Scientist: The target is N-acetylglutamate synthase: MNYNNKKFKPVQNSENGETTEETIFEYKQIDNILTSEYKGGQIIKGHLIGLVDENGNIEMRYHQVNEKGQLMTGICYSKPEILENEKIRLHERWEWTSGDMSSGNSILEEL

The starting antibody Fv, numbered sequentially along each chain, is: VH: QVQLQQSGPRLVRPSQTLSLTCAISGDSITNYEYAWSWIRQSPSRGLEWLGRTFIFYDYWNDYAVSVKSRITVNPDTSRNQFTLQLNSVTPEDTALYYCARGPATSPKNPKYKVYWGQGTLVTVSS VL: QSALTQPASVSGSPGQSITISCTGTSSDVRLINRLSWYQQHPDKAPKVLLYEVSKRPSGVSSRFSGSKSGNTASLTISGLQAEDQADYHCSSRVNINTWVFGGGTKLTVL

The two are predicted to dock like this:
Amino acid sequence: MNYNNKKFKPVQNSENGETTEETIFEYKQIDNILTSEYKGGQIIKGHLIGLVDENGNIEMRYHQVNEKGQLMTGICYSKPEILENEKIRLHERWEWTSGDMSSGNSILEEL
Amino acid sequence: QVQLQQSGPRLVRPSQTLSLTCAISGDSITNYEYAWSWIRQSPSRGLEWLGRTFIFYDYWNDYAVSVKSRITVNPDTSRNQFTLQLNSVTPEDTALYYCARGPATSPKNPKYKVYWGQGTLVTVSS
Amino acid sequence: QSALTQPASVSGSPGQSITISCTGTSSDVRLINRLSWYQQHPDKAPKVLLYEVSKRPSGVSSRFSGSKSGNTASLTISGLQAEDQADYHCSSRVNINTWVFGGGTKLTVL
Repeated sequence: MNYNNKKFKPVQNSENGETTEETIFEYKQIDNILTSEYKGGQIIKGHLIGLVDENGNIEMRYHQVNEKGQLMTGICYSKPEILENEKIRLHERWEWTSGDMSSGNSILEEL
Repeated sequence: QVQLQQSGPRLVRPSQTLSLTCAISGDSITNYEYAWSWIRQSPSRGLEWLGRTFIFYDYWNDYAVSVKSRITVNPDTSRNQFTLQLNSVTPEDTALYYCARGPATSPKNPKYKVYWGQGTLVTVSS
Repeated sequence: QSALTQPASVSGSPGQSITISCTGTSSDVRLINRLSWYQQHPDKAPKVLLYEVSKRPSGVSSRFSGSKSGNTASLTISGLQAEDQADYHCSSRVNINTWVFGGGTKLTVL
């Protein structure tokens, strides 16, 4: 699976996350390396880098500056669901590696 | 009330597969707020987390590095249970095995509940 | 690499306060920040006493309290009672995929 030039928005996130429906992720992918720059919701600017496996699963590291001026970092694992319209829904589990170091789940849908 | 009931053989021969089952009542294995773990206890190593599974759209499995090449934890949604399979056992796998339910993520206090099964002593011997 | 170290045993008399330590490596403070404590009586499964260092689940006595300093978490049991005689285990989430336990501490109530 190749995510290059696909856009995603969060449709669900745990309450300790920083994304909202306003946060748009545009993925870039070369070989199995995935990157994205993003903003919106509580996020002024964010960046992630990840590895995509043969099943389209993604292991990611992210860092972002939030509206309070704090630098937040984390780990995210993502699994794709191919919807009937052939768009992708991403099911994610994540943990902060900064701040309170809590964890959560999220769902993203392809635009 | 949530209860975890373990079953499975108590004697396994070396090189065979250790298989245990944990049946869940009072909750659903599909409840994505929780993850379902296997933990073992021996005099030489104390408590040792082996792995877990939970369902959030798809199955998510996490395994301890020490057993990752030999372990499978399988949920069974139709029977509301999950299993441990540990391949190629040796006498060092002799332990008291527990299943447990804990939070899948960082919930607030009312949801922080950890339930353990009754334990199954498995001896690996010829 | 990352490990949780506990004393093998501690003892105290009824009414006293005792403290059990759990120490990780100095390079991974995440182990201490996410640390849980379990009590285990003979022939019984462990029972959670504290999570996230000092948070107490519903139904756990306020005699059990937790703290941290540097790379060490501490469980304090105040007003020691005979039923507190048990094994005590610390545990932590190394990352979203991996959990570890300390070696355990046997508490003897004299």

All structures and binding effects here are computed, and none has been tested experimentally.

The first step is F to L at position H:54. What happens?

Colleague: It is predicted to weaken binding. With H: and L: marking the antibody's heavy and light chains, and target residues unprefixed, H:L54 rests against R93 as H:F54 does. However, two salt bridges disappear, H:D58 to K79 and H:K108 to E15, which may explain the setback. The starting design remains the running best.

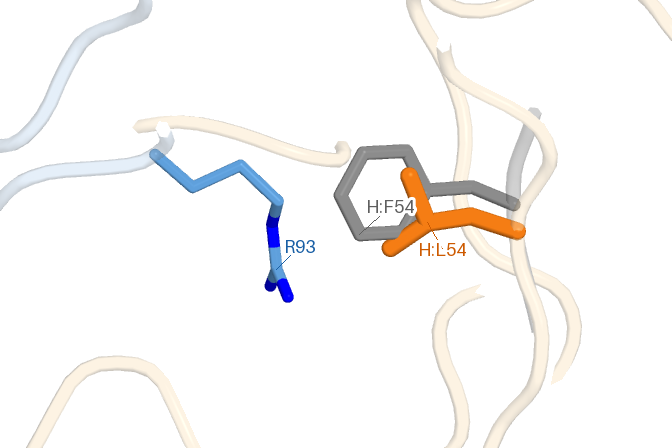
F to L at position H:54 beside R93, with the old side chain gray, the new one orange and target residues blue. These views use one predicted model apiece and draw its polar contacts as dashes; some don't hold up in repeat predictions, and the text doesn't count them.

Scientist: What about S to H at position H:106 with N to Y at position L:95?

Colleague: Predicted binding weakens. Histidine keeps the backbone hydrogen bonds to S103 but loses those made by the serine side chain. L:Y95 reaches I75 and T97, and L:R34 gains a hydrogen bond to D100, while those from L:R93 to M101 and L:N97 to Y77 vanish. The lost bonds may outweigh the gains, but neither edit can be singled out.

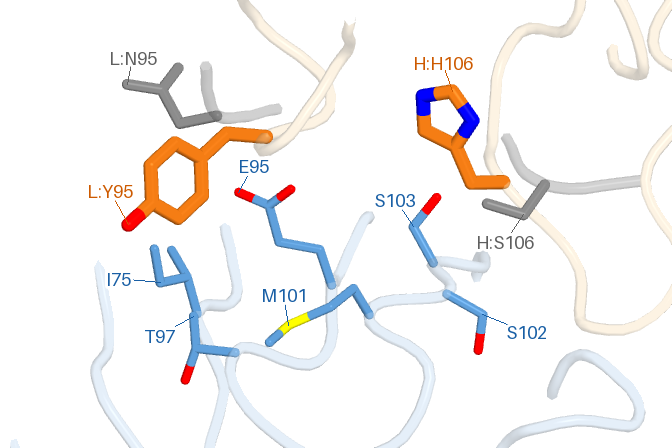
S to H at position H:106 and N to Y at position L:95, with I75, T97, S102 and S103.

Scientist: And Y to W at position H:59?

Colleague: This is also predicted to weaken binding. The backbone of H:Y59 hydrogen-bonds to K79, whereas tryptophan only grazes that residue. The neighboring H:D58 salt bridge goes too, and H:F56 trades I107 for R93, suggesting that the larger ring displaces the loop.

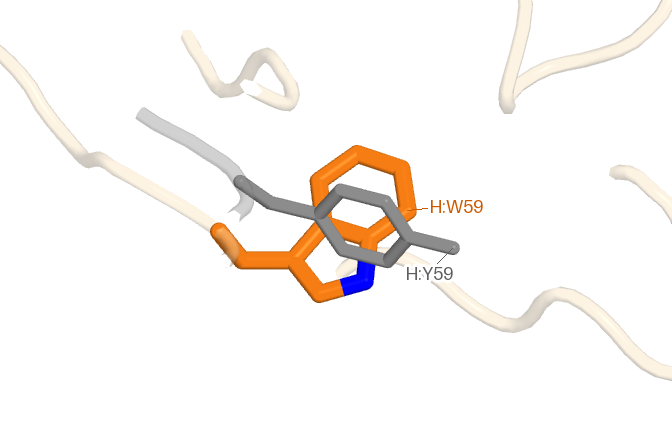
Y to W at position H:59, with no target residue near enough to draw.

Scientist: Next come W to K at position H:60 and T to H at position H:105.

Colleague: Together they are predicted to weaken binding greatly, and the antibody cannot be placed reliably. In the running best, H:W60 lies against Y77, K79 and R93, and H:T105 against S103 and G104. Replacing a broad ring with a positive charge between two basic residues is a plausible cause.

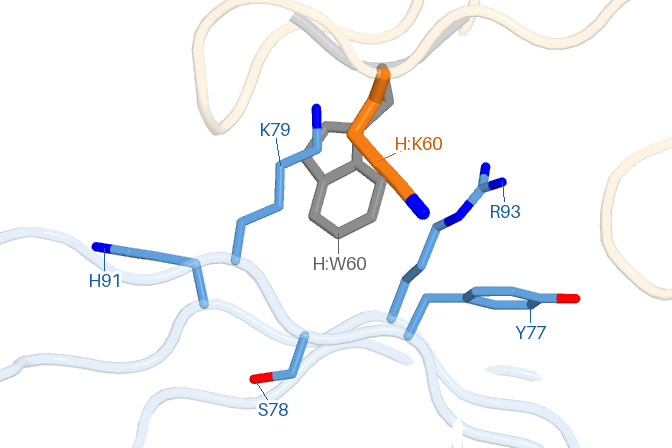
W to K at position H:60, overlaid on the earlier pose near Y77, K79 and R93.

Scientist: How do F to T at position H:56 and R to L at position L:93 fare?

Colleague: Modeled binding is far weaker, with no dependable arrangement to inspect. The edits remove a ring covering H91, N105 and I107, and an arginine that pairs with E95 and hydrogen-bonds to the M101 backbone. Either loss could matter.

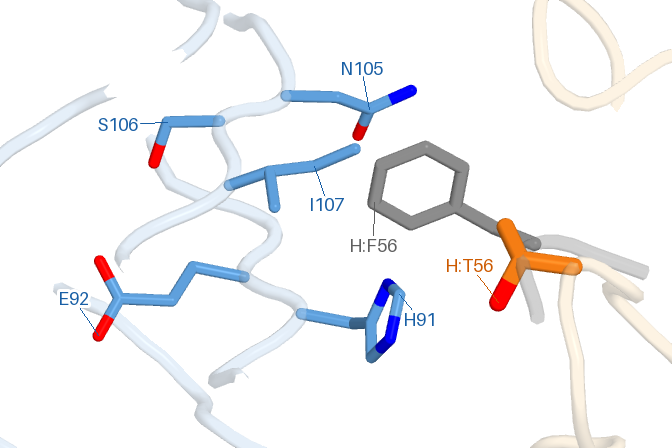
F to T at position H:56, overlaid on the earlier pose near H91, N105 and I107.

Scientist: Take W to Q at position H:60 with R to F at position L:30.

Colleague: The prediction is a large weakening. The new contacts are uncertain, including whether L:F30 meets M101 as the arginine does. Glutamine is neutral, so losing the tryptophan's surface may hurt even without added repulsion, though the second edit clouds that inference.

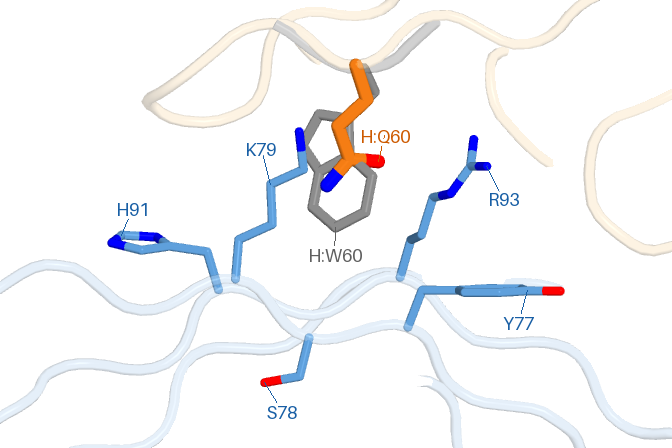
W to Q at position H:60, overlaid on the earlier pose near Y77, K79 and R93.

Scientist: What of F to Y at position H:56 plus Y to F at position H:57?

Colleague: The swap is predicted to weaken binding. H:Y56 gains hydrogen bonds to the E92 and S106 backbones but leaves I107. H:F57 keeps E81 and H91 and adds K79 and P80. Perhaps the new bonds fail to repay the cost of burying a hydroxyl and losing a nonpolar contact.

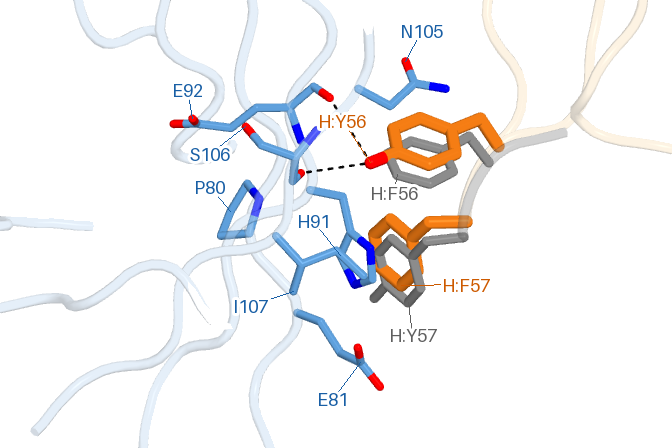
F to Y at position H:56 and Y to F at position H:57, with E81, H91, E92, S106 and I107.

Scientist: And T to H at position H:105 alone?

Colleague: Predicted binding is essentially unchanged, so the starting design stays. Histidine retains S103 and G104 and adds N105. Since it is tolerated, the lysine at H:60 probably causes the damage when the two are combined.

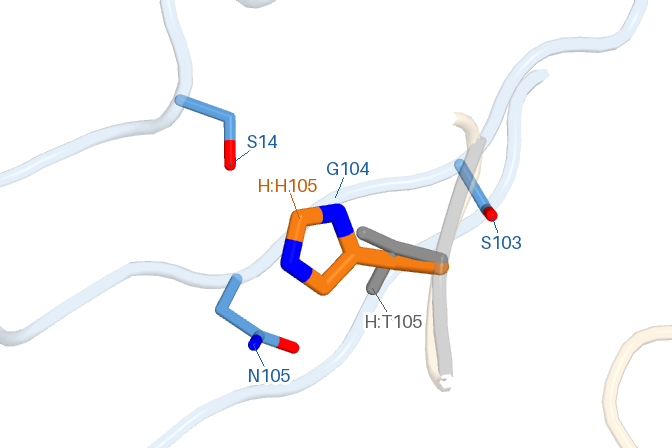
T to H at position H:105, with S103, G104 and N105.

Scientist: The next step pairs N to V at position L:33 with N to R at position L:97.

Colleague: That is predicted to strengthen binding, and both edits enter the running best. L:V33 settles against M101, which the asparagine hardly reaches. L:R97 stays against Y77 but loses the hydrogen bond and approaches the positive R93, while the H:K108 salt bridge drops out. Nonpolar contact with methionine may drive the gain, though the valine is never tried alone.

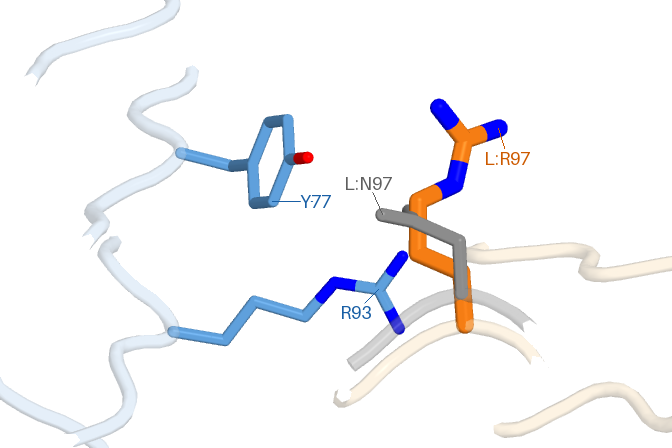
N to R at position L:97, with Y77 and R93.

Scientist: From there, what do D to Y at position H:58 and S to G at position H:106 do?

Colleague: They are predicted to weaken binding sharply, leaving no trustworthy placement. Tyrosine removes the charge that pairs with K79, and glycine may loosen the backbone that hydrogen-bonds to S103. Their shares cannot be separated, and neither is kept.

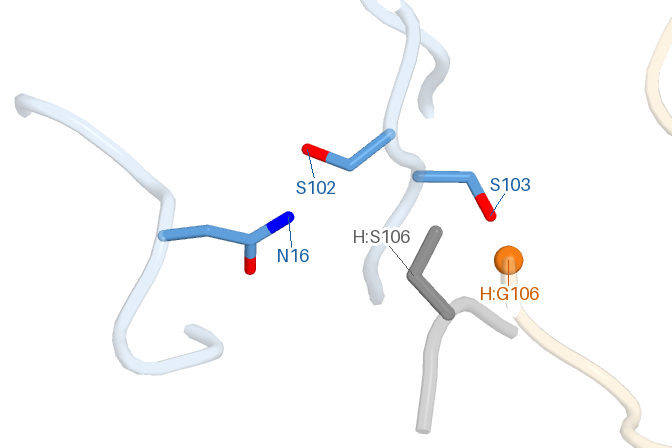
S to G at position H:106, with N16, S102 and S103.

Scientist: What about Y to G at position H:57?

Colleague: Predicted binding strengthens, making this the running best. Tyrosine leans on E81 and H91, while glycine scarcely meets H91. The H:D58 salt bridge is lost, and H:F56 gains S106. These contacts don't readily explain the gain, although glycine's flexibility might let the neighboring ring sit better.

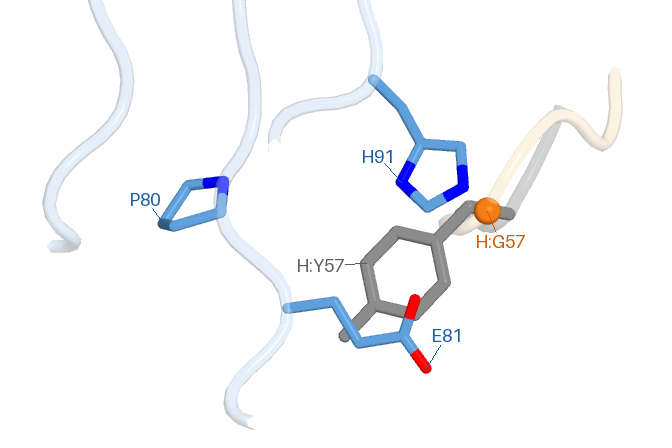
Y to G at position H:57, with P80, E81 and H91.

Scientist: And D to I at position H:58?

Colleague: It is expected to weaken binding and is dropped. Isoleucine keeps K79 and adds H91, but H:F56 loses H91 and H:Y59 loses its backbone bond to K79. The branched side chain may disturb its neighbors.

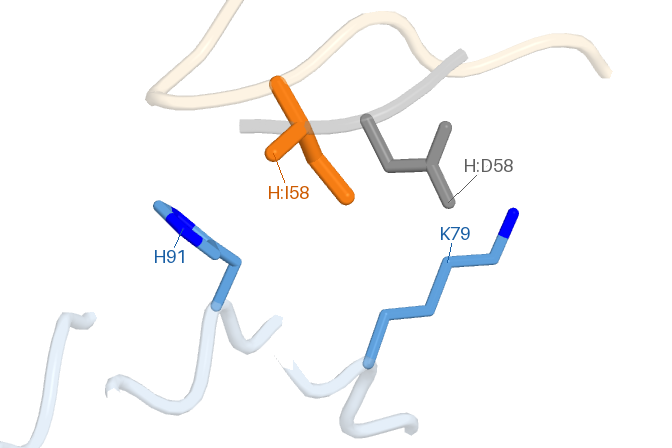
D to I at position H:58, with K79 and H91.

Scientist: How about Y to K at position H:32 with F to T at position H:56?

Colleague: Much weaker binding is predicted. H:Y32 hydrogen-bonds to Q12, which lysine only brushes. H:F56 spans H91, E92, N105, S106 and I107, whereas threonine retains just a glancing contact with H91. Both sites lose contact, so either could contribute.

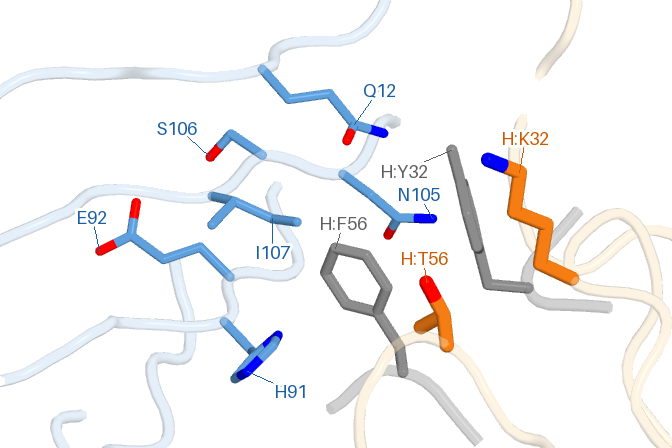
Y to K at position H:32 and F to T at position H:56, with Q12, H91, N105 and I107.

Scientist: Now consider F to L at position H:54 with N to T at position L:95.

Colleague: The pair is predicted to strengthen binding and joins the running best. Leucine keeps the R93 contact, and threonine, like asparagine, hardly meets E95. Elsewhere H:T105 gains N105, H:F56 loses S106, and L:R97 comes near R93. None of this clearly explains the result. The leucine alone does worse in the starting design, so the threonine or the intervening edits may make the difference.

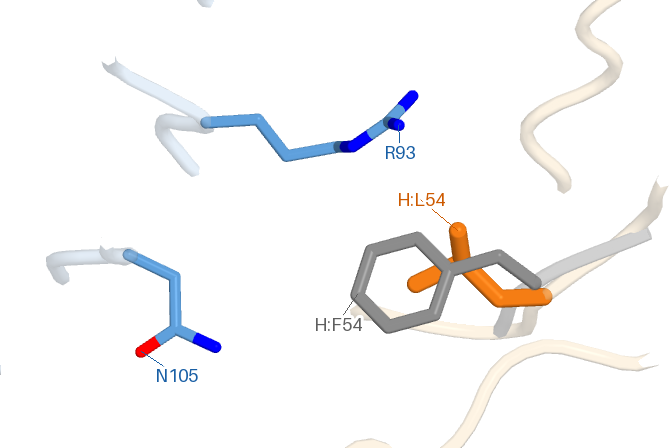
F to L at position H:54, with R93 and N105.

Scientist: What does F to T at position H:56 do by itself?

Colleague: It is predicted to weaken binding greatly. Contact with H91, E92, N105 and I107 shrinks to a faint touch on H91, and H:D58 leaves K79. This edit alone is enough for a large loss, probably because threonine is too small to cover those strands.

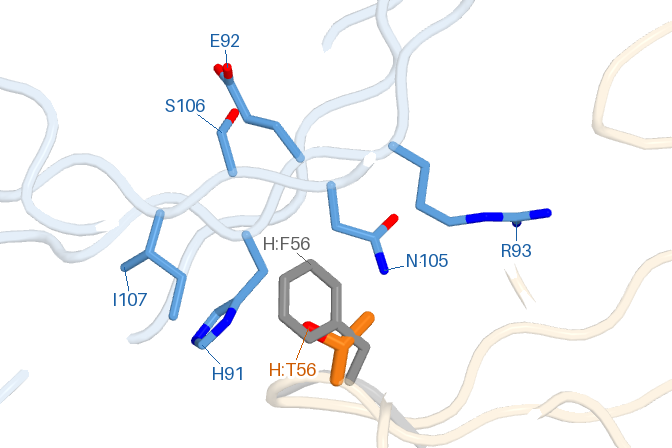
F to T at position H:56, with H91, E92, N105 and I107.

Scientist: And D to I at position H:58 on this running best?

Colleague: Modeled binding weakens again, so aspartate stays. Isoleucine adds H91 to the K79 contact, but H:Y32 loses its bond to Q12, H:F56 trades E92 for S106, and H:T105 leaves N105. The aspartate has no salt bridge going into either isoleucine step, so disturbed packing seems the likelier explanation.

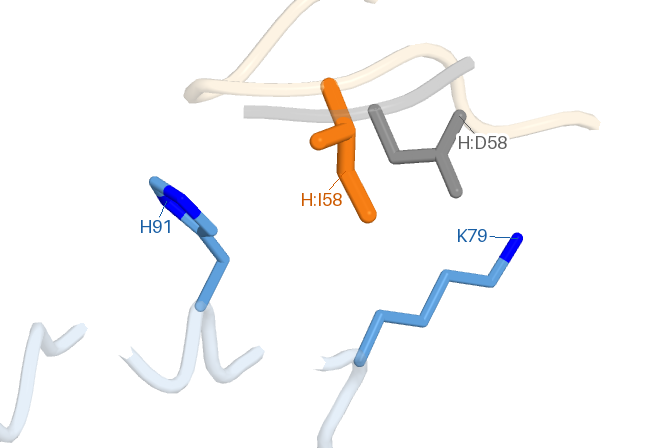
D to I at position H:58, beside K79 and H91.

Scientist: Which design is best overall?

Colleague: The one carrying H:L54, H:G57, L:V33, L:T95 and L:R97. Its interface is modeled with confidence, and it is predicted to bind far more strongly than the start: VH: QVQLQQSGPRLVRPSQTLSLTCAISGDSITNYEYAWSWIRQSPSRGLEWLGRTLIFGDYWNDYAVSVKSRITVNPDTSRNQFTLQLNSVTPEDTALYYCARGPATSPKNPKYKVYWGQGTLVTVSS VL: QSALTQPASVSGSPGQSITISCTGTSSDVRLIVRLSWYQQHPDKAPKVLLYEVSKRPSGVSSRFSGSKSGNTASLTISGLQAEDQADYHCSSRVTIRTWVFGGGTKLTVL

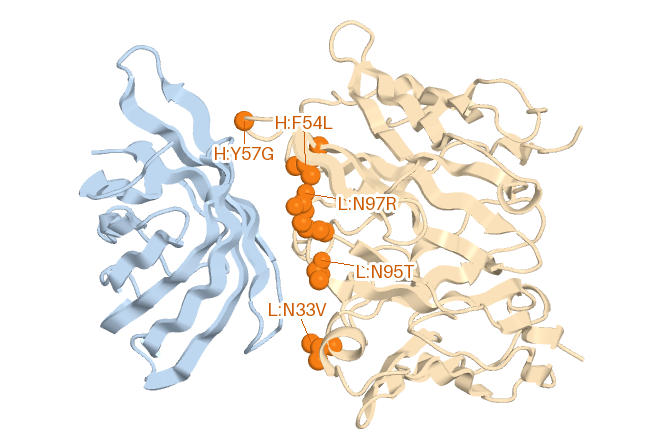
The final complex, with the target pale blue, the antibody pale orange and the changed side chains as orange spheres.

Scientist: So what does this target want from a binder?

Colleague: The predictions favor aromatic rings against its strands: most clearly phenylalanine at H:56, over H91, N105 and I107, and probably tryptophan at H:60, against Y77, K79 and R93. Around them, they favor keeping aspartate at H:58 beside K79. Paired edits also suggest keeping serine at H:106 for hydrogen bonds to S103, tyrosine at H:32 for Q12, and arginine at L:93 for E95.

Glycine suits H:57, and a small nonpolar residue at L:33 appears to suit M101, although L:V33 is supported only together with L:R97, as H:L54 is with L:T95. The predictions argue against threonine at H:56, isoleucine at H:58, tryptophan at H:59 and flexible polar side chains at H:60. Here, adding contacts is a poor guide unless the existing ring packing and hydrogen bonds survive.